Minibinder design against a Microbulbifer bS18 acetyltransferase

The target was [ribosomal protein bS18]-alanine N-acetyltransferase from Microbulbifer.

Target sequence: MSADDIAAVHTNEILAYSHPWTQDVFHDCLTNGCSCLVAETDNKIVGHGIMSAPFGQARIFNICIAPQWQGRGFGRLMVEHMLDVGRKYGAQIAFLEVRPSNVNAIRLYKSIGFSEVGRRRNYYPAEDSREDAIVMALPLTSGTAGFCSALRPRC

Starting binder sequence: QFLKFRVNPNFFNSKDEEKFIEFAKRLLEKYGKKIDDKELVKEYEEALKQKDIEKLMELVFSFLSNLQ

In silico complex, binder last:
């Protein structure tokens, strides 16, 4: 992502979310050391992601696939690419937070290997109240430590 | 469909506490009055005063999510 992308990113953000980030929030993340990603096909921005990886922990702050590009597996590709960015910067674990009502996102995150590790009460804005957040985590180091150890007559 | 990813070059590294604290301060200064959850703002201010990095990592995330 560059500063020139923010207007298109914000257009996708307002189409995808009832409580979108402003352009200023995207600009502040871009200028203050967040990893700011765009996914493109045919010179069109189809999605964006905002994350940081301080202190060996990757945190996904925002992830969006534009509505017209949803349902094509691009959400999985975006999350997987963000996890690769986290690994390149030495993150050993990834965290995200998700609304319990976002059943499709939860299903996707579980299929990638995220598991629930906590909840935050009254975290997200909702129409007449607030919604809890599910905190999910994924280890980014190899979970197959000790691979072949029991089978190692030749390993 | 073929996807191409573009990432900006800047990010926090694992040893840059001062840069992370400065980011957390900037978010509070710019958006603190816009956050409806006043208990969140109070916790955030306290964690900044204490330079509680572990707490600030969680609170920065909460702060950004409340701008949604």
């Amino acid at each position: 992502m560059s500063a020139d992308d923010i207007a298109a990113v914000h257009t996708n953000e307002i189409l995808a979310y009832s409580h979108p980030w402003t352009q200023d929030v995207f600009h502040d993340c871009l200028t203050n050391g967040c990893s700011c990603l765009v996914a493109e096909t045919d010179n069109k921005i189809v999605g964006h992601g905002i994350m940081s990886a301080p202190f060996g922990q990757a945190r996904i702050f925002n992830i969006c696939i534009a509505p017209q590009w949803q349902g094509r597996g691009f959400g999985r590709l975006m999350v997987e690419h963000m996890l690769d960015v986290g690994r390149k910067y030495g993150a050993q674990i990834a965290f995200l937070e998700v609304r319990p009502s976002n059943v499709n996102a939860i299903r996707l995150y579980k299929s990638i290997g995220f598991s629930e590790v906590g909840r935050r009460r009254n975290y997200y804005p909702a129409e007449d109240s607030r919604e809890d957040a599910i905190v999910m985590a994924l280890p980014l180091t190899s979970g197959t430590a000790g691979f072949c150890s029991a089978l190692r007559p030749r390993c | 469909q073929f996807l191409k990813f573009r990432v900006n070059p800047n990010f926090f590294n694992s040893k840059d506490e001062e840069k992370f604290i400065e980011f957390a301060k900037r978010l509070l200064e710019k958006y603190g009055k816009k956050i409806d959850d006043k208990e969140l703002v109070k916790e955030y201010e306290e964690a900044l005063k204490q330079k509680d990095i572990e707490k600030l990592m969680e609170l920065v995330f909460s702060f950004l999510s409340n701008l949604q």

All structures, contacts and rankings here are computed predictions, not laboratory measurements.

Variant 1. F2N + K4G changed the binder's N-terminal segment, where loop residue F2 hydrogen-bonded to target T41 and strand residue K4 paired with target E40, both through the binder's backbone. The variant ranked level with the starting design, which remained the incumbent. N2 and G4 kept those bonds, probably because main-chain pairing asks little of these side chains.

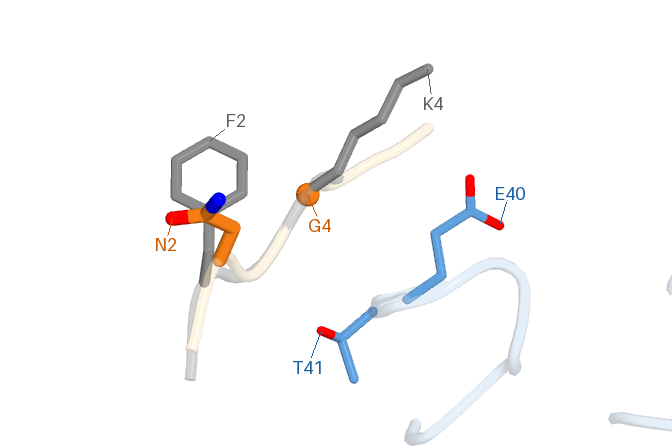
F2N and K4G with target E40 and T41; in the close-ups, old side chains are gray, new ones orange and target residues blue. Here and below, any dashes link polar atoms that lie close in one sampled model; the discussion ignores those that don't recur across predictions.

Variant 2. In N13M + F61W, binder loop residue N13 had only grazed target F55. Binder F61, in helix 3, had rested against the target's strand residues I60, F61, L96 and E97, with a backbone hydrogen bond to target Y123. The ranking did not move appreciably. M13 met target G33, while W61 exchanged I60 for R59 and lost the Y123 bond. The site apparently had room for a larger ring, though the pair brought no net gain.

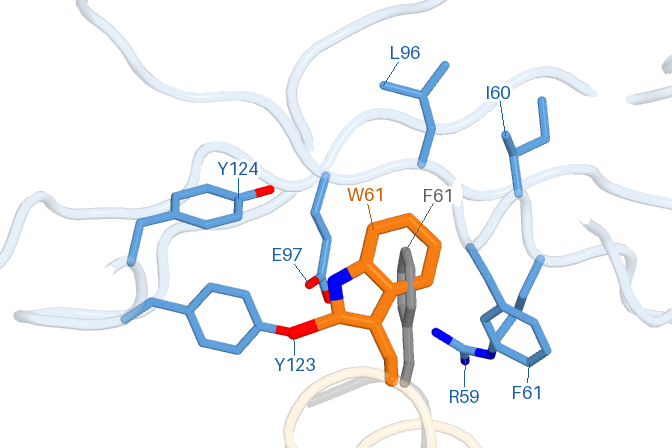
F61W among target R59, I60, F61, L96, E97, Y123 and Y124.

Variant 3. S14M + Y31N replaced a binder loop serine that brushed target P54 and F55, and a helix 1 tyrosine that lay against target V25 and D28, hydrogen-bonding to D28 and to the backbone of D24 and V25. This variant ranked lower. M14 reached target S52 and P54, but N31 kept only the bond to D28. Asparagine was probably too short to do the tyrosine's work, although the methionine may have contributed to the drop.

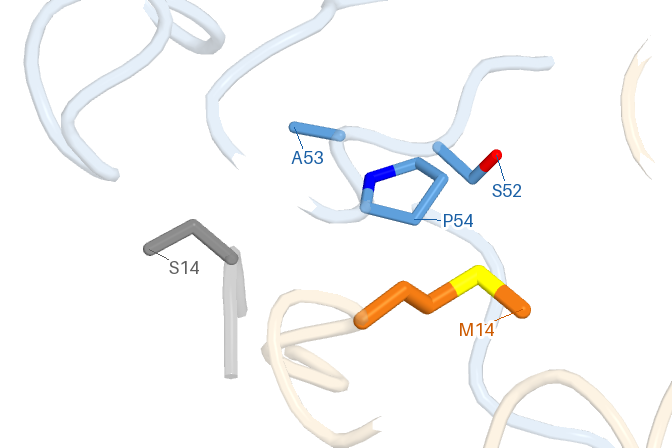
S14M near target S52, A53 and P54, with the old binder laid onto the new pose.

Variant 4. R26K + E58P changed two salt-bridging binder residues: R26 in helix 1 paired with target D28, and E58 in helix 3 with target R120. The result ranked about even with the incumbent. Both bridges disappeared, leaving K26 only just in reach of target N32 and P58 of target R59. Neither ion pair seemed essential, perhaps because water competes well for such charges.

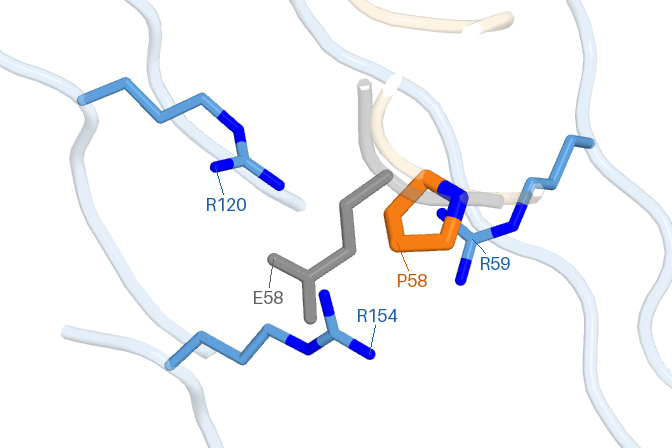
E58P with target R59, R120 and R154.

Variant 5. F61Q alone changed the helix 3 phenylalanine that sat against target I60, F61, L96 and E97. It ranked higher and became the incumbent. Q61 lay against target R59, F61 and E97 and hydrogen-bonded to R59 and to the backbone of I60. This patch offers polar groups as well as greasy surface, and the likely gain came from an amide satisfying partners that a phenyl ring could not.

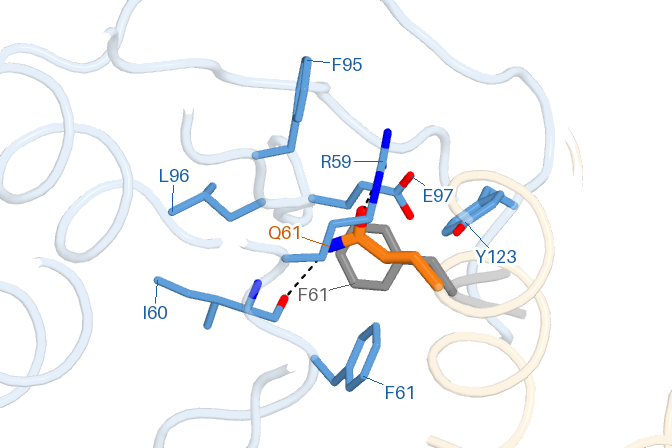
F61Q among target R59, I60, F61, F95, L96, E97 and Y123.

Variant 6. S14T + L64E came next. In the incumbent, binder S14 shared a backbone hydrogen bond with target F55, while L64 in helix 3 touched target W21 and F61 and bonded to W21 through its backbone. The variant ranked far lower. T14 preserved its bond, whereas E64 lost W21 altogether and touched only target F61. A carboxylate placed among aromatic rings was the likelier cause, though the two changes were not separated.

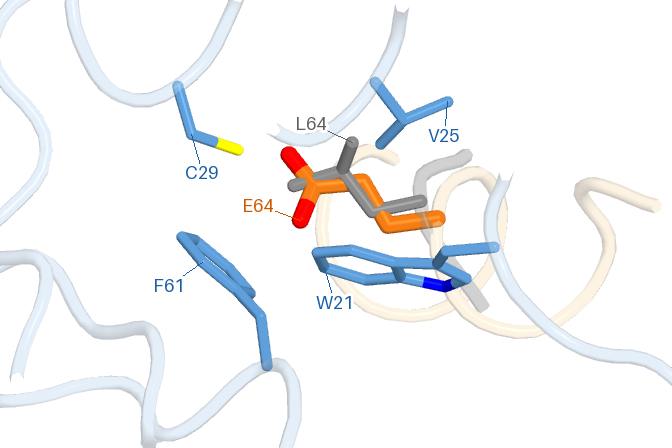
L64E with target W21, V25, C29 and F61.

Variant 7. F5Y + Q61I altered the binder's strand, where F5 nestled against target A39, L77, M78 and H81, and helix 3, where Q61 bonded to target R59 and I60. Together they ranked far below the incumbent. Y5 traded its nonpolar contact with L77 for a hydrogen bond to that residue's backbone. I61 touched target R59, F61, E97 and Y123 but made no hydrogen bonds. Losing the amide plausibly hurt, and so might adding a hydroxyl to a largely nonpolar site.

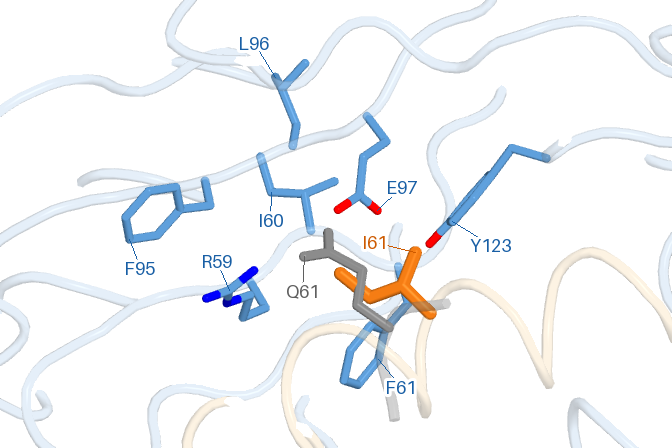
Q61I among target R59, I60, F61, F95, L96, E97 and Y123.

Variant 8. N10S + F23A changed a binder loop residue at the fringe of target G33 and C34, and a helix 1 ring that covered target C29, N32 and C34. The ranking came out lower. S10 gained a hydrogen bond to the backbone of G33, but A23 reached only N32. Uncovering the cysteines may have cost more than the new bond returned.

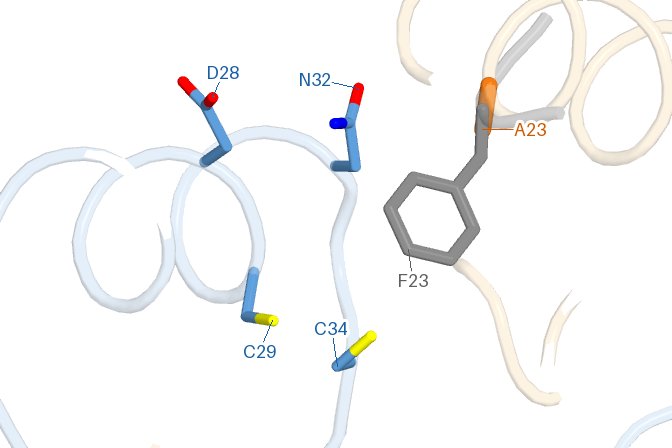
F23A with target D28, C29, N32 and C34.

Variant 9. R26H replaced a binder helix 1 arginine that, in this incumbent, hydrogen-bonded to target N32. It ranked much the same. H26 lay against target D28 and N32 and bonded to D28 instead, suggesting that one polar contact could stand in for another here.

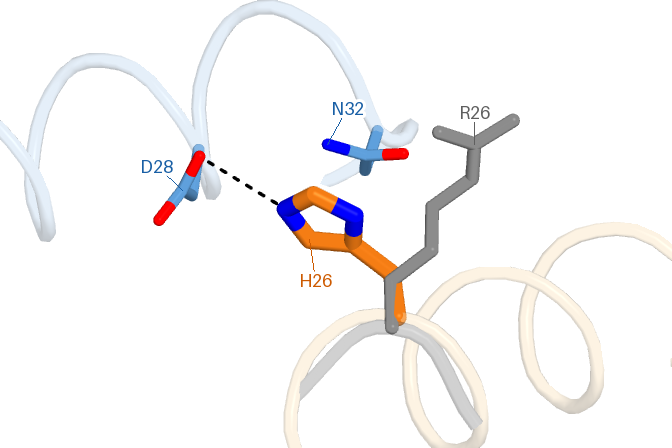
R26H with target D28 and N32.

Variant 10. E17Q + K30R made conservative changes in binder helix 1, where E17 leaned on target F55 and K30 formed a salt bridge with target D28. The variant ranked neither higher nor lower. Q17 and R30 reproduced those contacts. The charge at position 17 seemed dispensable, and either basic residue could serve D28.

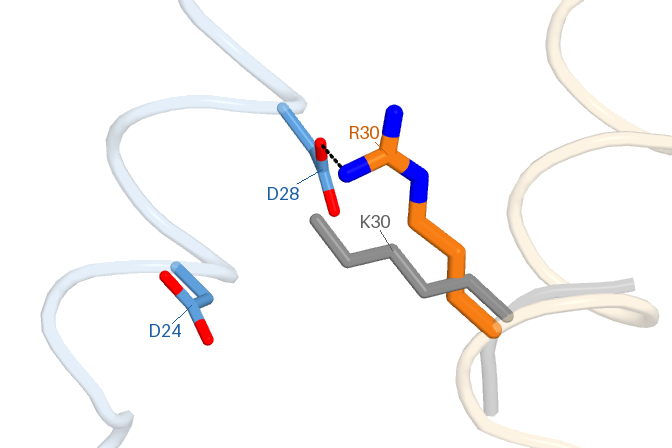
K30R with target D24 and D28.

Variant 11. K30R + L64F changed the binder lysine paired with target D28 and the leucine beside target W21 and F61. This pair ranked higher, and both changes passed into the new incumbent. R30 kept the salt bridge. F64 retained the leucine's contacts and extended to V25 and C29 on a target helix, while binder Q68 gained a hydrogen bond to target E13. Better filling of a hydrophobic pocket was the likely reason, since K30R had shown no benefit alongside E17Q, but L64F was never tried alone.

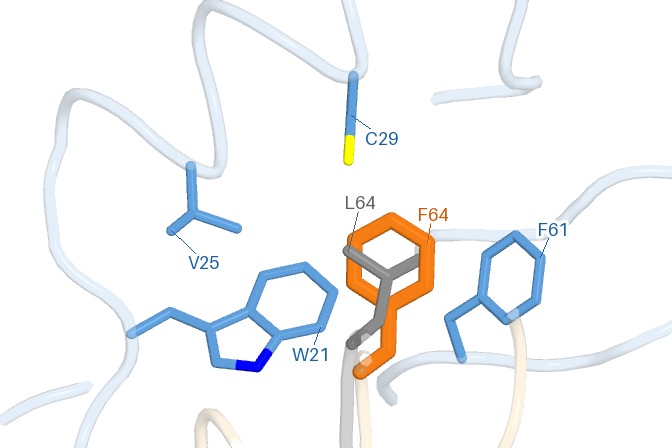
L64F with target W21, V25, C29 and F61.

Variant 12. F5M + R26E replaced the binder's strand phenylalanine, set against target A39, L77, M78 and H81, and the arginine bonded to target N32. The ranking held steady. M5 reached all the same residues, so a flexible nonpolar chain apparently served in place of the ring. E26 made only marginal contact with N32, and the charge reversal carried no evident penalty.

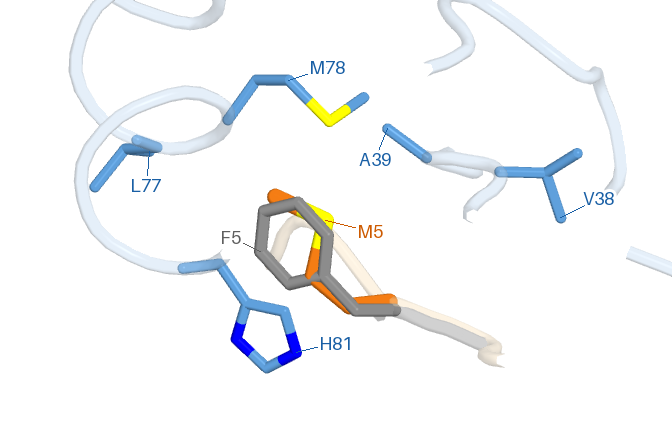
F5M with target V38, A39, L77, M78 and H81.

Variant 13. Q61Y + Q68V changed two binder glutamines. Q61 now hydrogen-bonded to target R59 and the backbone of I60 and F95, and the C-terminal Q68 bonded to target E13 and N62 while lying against Y17 and W21. The variant fell far lower in the ranking. Y61 bonded to the backbone of target I60 and E97 but lost R59 and F95. V68 touched target H19, P20 and W21 with no hydrogen bonds, and binder S62 lost its bonds to target E97 and R120. Disruption of this polar network probably explained the fall, with the share of each change unknown.

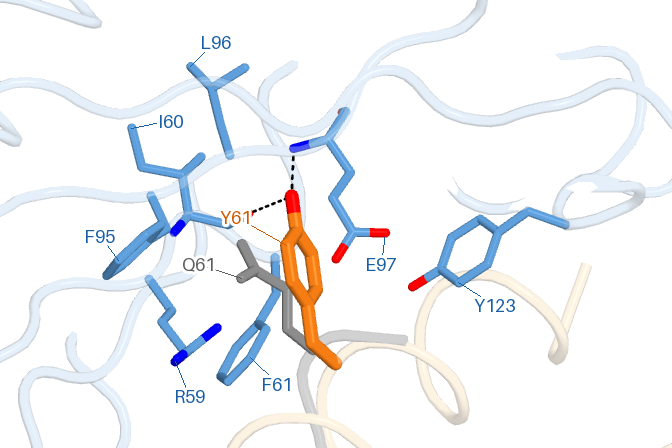
Q61Y among target R59, I60, F61, F95, L96, E97 and Y123.

Variant 14. M57L changed a binder helix 3 residue in contact with target P54, F55 and Q57. It ranked on a par with the incumbent. L57 gave up Q57 but still covered P54 and F55, which suggested that nonpolar contact with this target loop was the useful part.

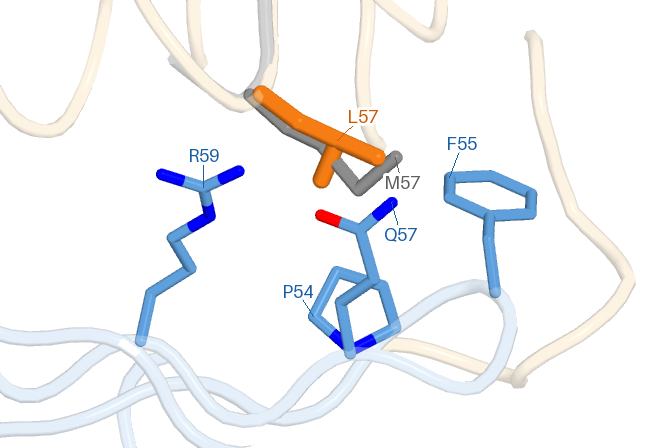
M57L with target P54, F55, Q57 and R59.

Variant 15. R26K, this time alone, replaced the binder arginine bonded to target N32. No real difference in rank followed. K26 merely skimmed target D28 and N32. Like the histidine and glutamate results, this pointed to a peripheral position whose hydrogen bond mattered little.

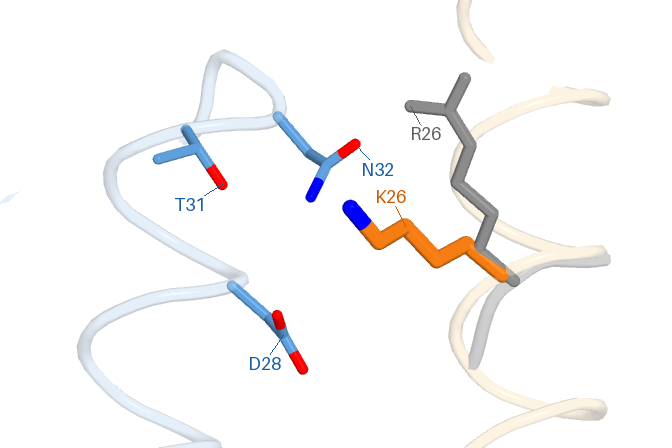
R26K with target D28, T31 and N32.

Variant 16. F2H changed the binder loop residue whose backbone bonded to target T41. The variant ranked about the same. H2 kept the bond, as asparagine had, consistent with a contact that did not depend on the side chain.

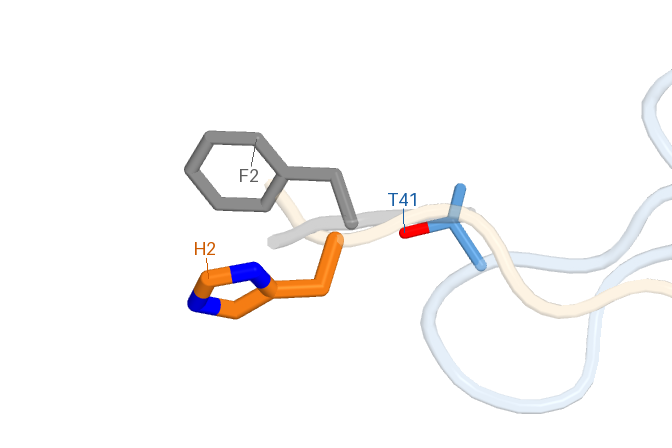
F2H with target T41.

Variant 17. In L3N + R6K, binder loop residue L3 had been tucked against target A39, F74 and L77. Strand residue R6 had paired through its backbone with target M1 and V38 and formed salt bridges with D5 and E40. This combination ranked lower. N3 left the hydrophobic patch and hardly reached E40 and T41, and binder F2 lost its bond to T41. K6 kept the backbone pairing and the E40 bridge but lost D5. Either change could have loosened the N-terminal segment, since asparagine is a poor partner for greasy surface and lysine spans two carboxylates less readily than arginine.

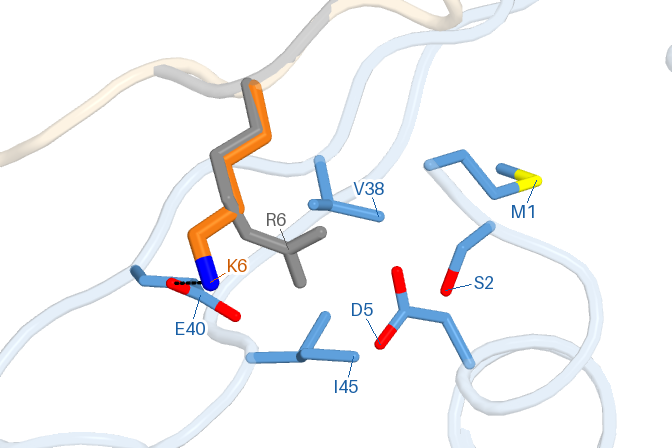
R6K with target M1, S2, D5, V38, E40 and I45.

Variant 18. L3R + F64D changed the binder leucine against target A39, F74 and L77 and the phenylalanine against target W21, V25, C29 and F61. The variant ranked far lower. The prediction did not settle on a reliable binding arrangement, so no new contacts could be read. Putting charges into two hydrophobic sites at once was the probable cause, in line with the earlier losses involving these positions.

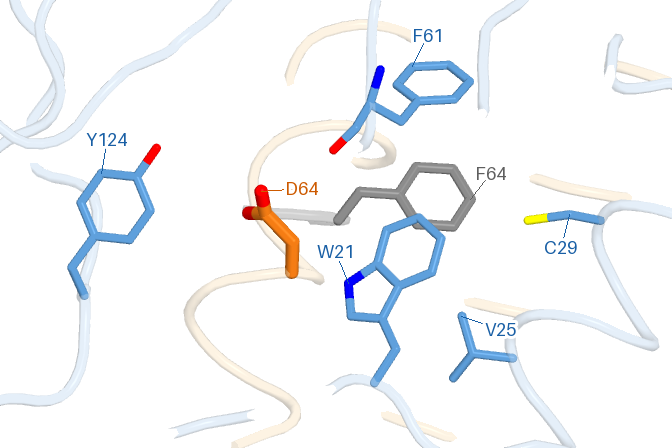
F64D near target W21, V25, C29, F61 and Y124, with the variant laid onto the earlier design's pose.

Variant 19. Q1S + S65K changed the binder's first residue, which had no consistent target contact, and a helix 3 serine that bonded to target E97 and touched Y124. It ranked higher and replaced the incumbent. S1 only grazed target T41. K65 stretched along target E97, V98 and R99, hydrogen-bonding to the backbone of E97 and, through its own backbone, to R99. Binder F11 also gained contact with target S35 and Y89. The lysine's longer reach was the more plausible source of the gain, though it was not tested separately.

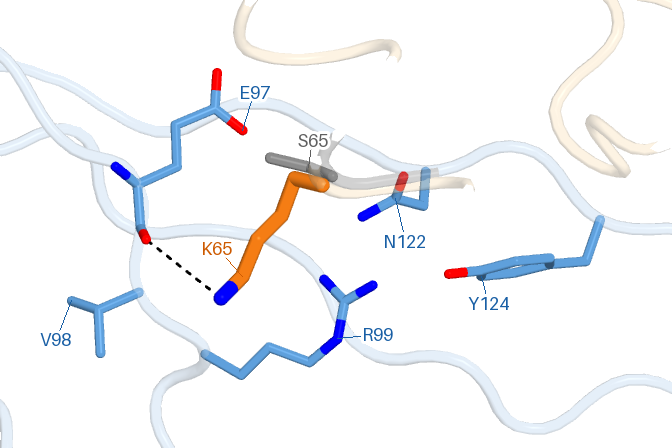
S65K with target E97, V98, R99, N122 and Y124.

The best design overall was variant 19, carrying Q1S + K30R + F61Q + L64F + S65K. It ranked far higher than the start, and its interface was predicted with confidence.

Final binder sequence: SFLKFRVNPNFFNSKDEEKFIEFAKRLLERYGKKIDDKELVKEYEEALKQKDIEKLMELVQSFFKNLQ

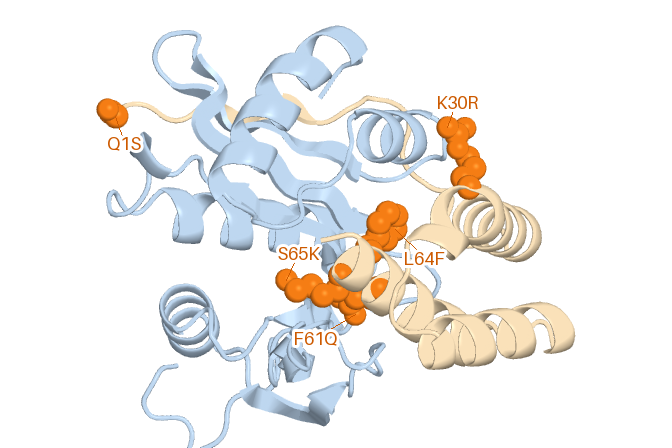
The whole final complex, with the target pale blue, the binder pale orange and side chains that differ from the start shown as orange spheres.

The predictions favored a binder whose helix 3 matched polar and nonpolar sites side by side. Glutamine at binder position 61, bonding to target R59 and the nearby strand backbone, was the only gain traced to a single change. Position 64 appeared to want a large hydrophobe, with phenylalanine the best tried, against target W21, V25, C29 and F61. Lysine at 65 suited target E97 to R99, and glutamine at 68 supplied bonds to target E13 and N62.

At the binder's other end, the models favored backbone pairing along target V38 to T41, supported by leucine at 3 and phenylalanine or methionine at 5 against the target's F74 to H81 helix, and by arginine at 6 facing target D5 and E40. In helix 1, they favored keeping F23 over target C29 and C34, and Y31 against target V25 and D28. Binder positions 2, 4 and 26 tolerated varied side chains, 30 accepted lysine or arginine, and 57 accepted methionine or leucine.

The changes to avoid, all inferred from paired substitutions, were acids at binder position 64, polar or charged residues at 3, much smaller side chains at 23 or 31, and loss of the amide at 61 or 68. Variants with these ranked lower, so weaker binding would be expected.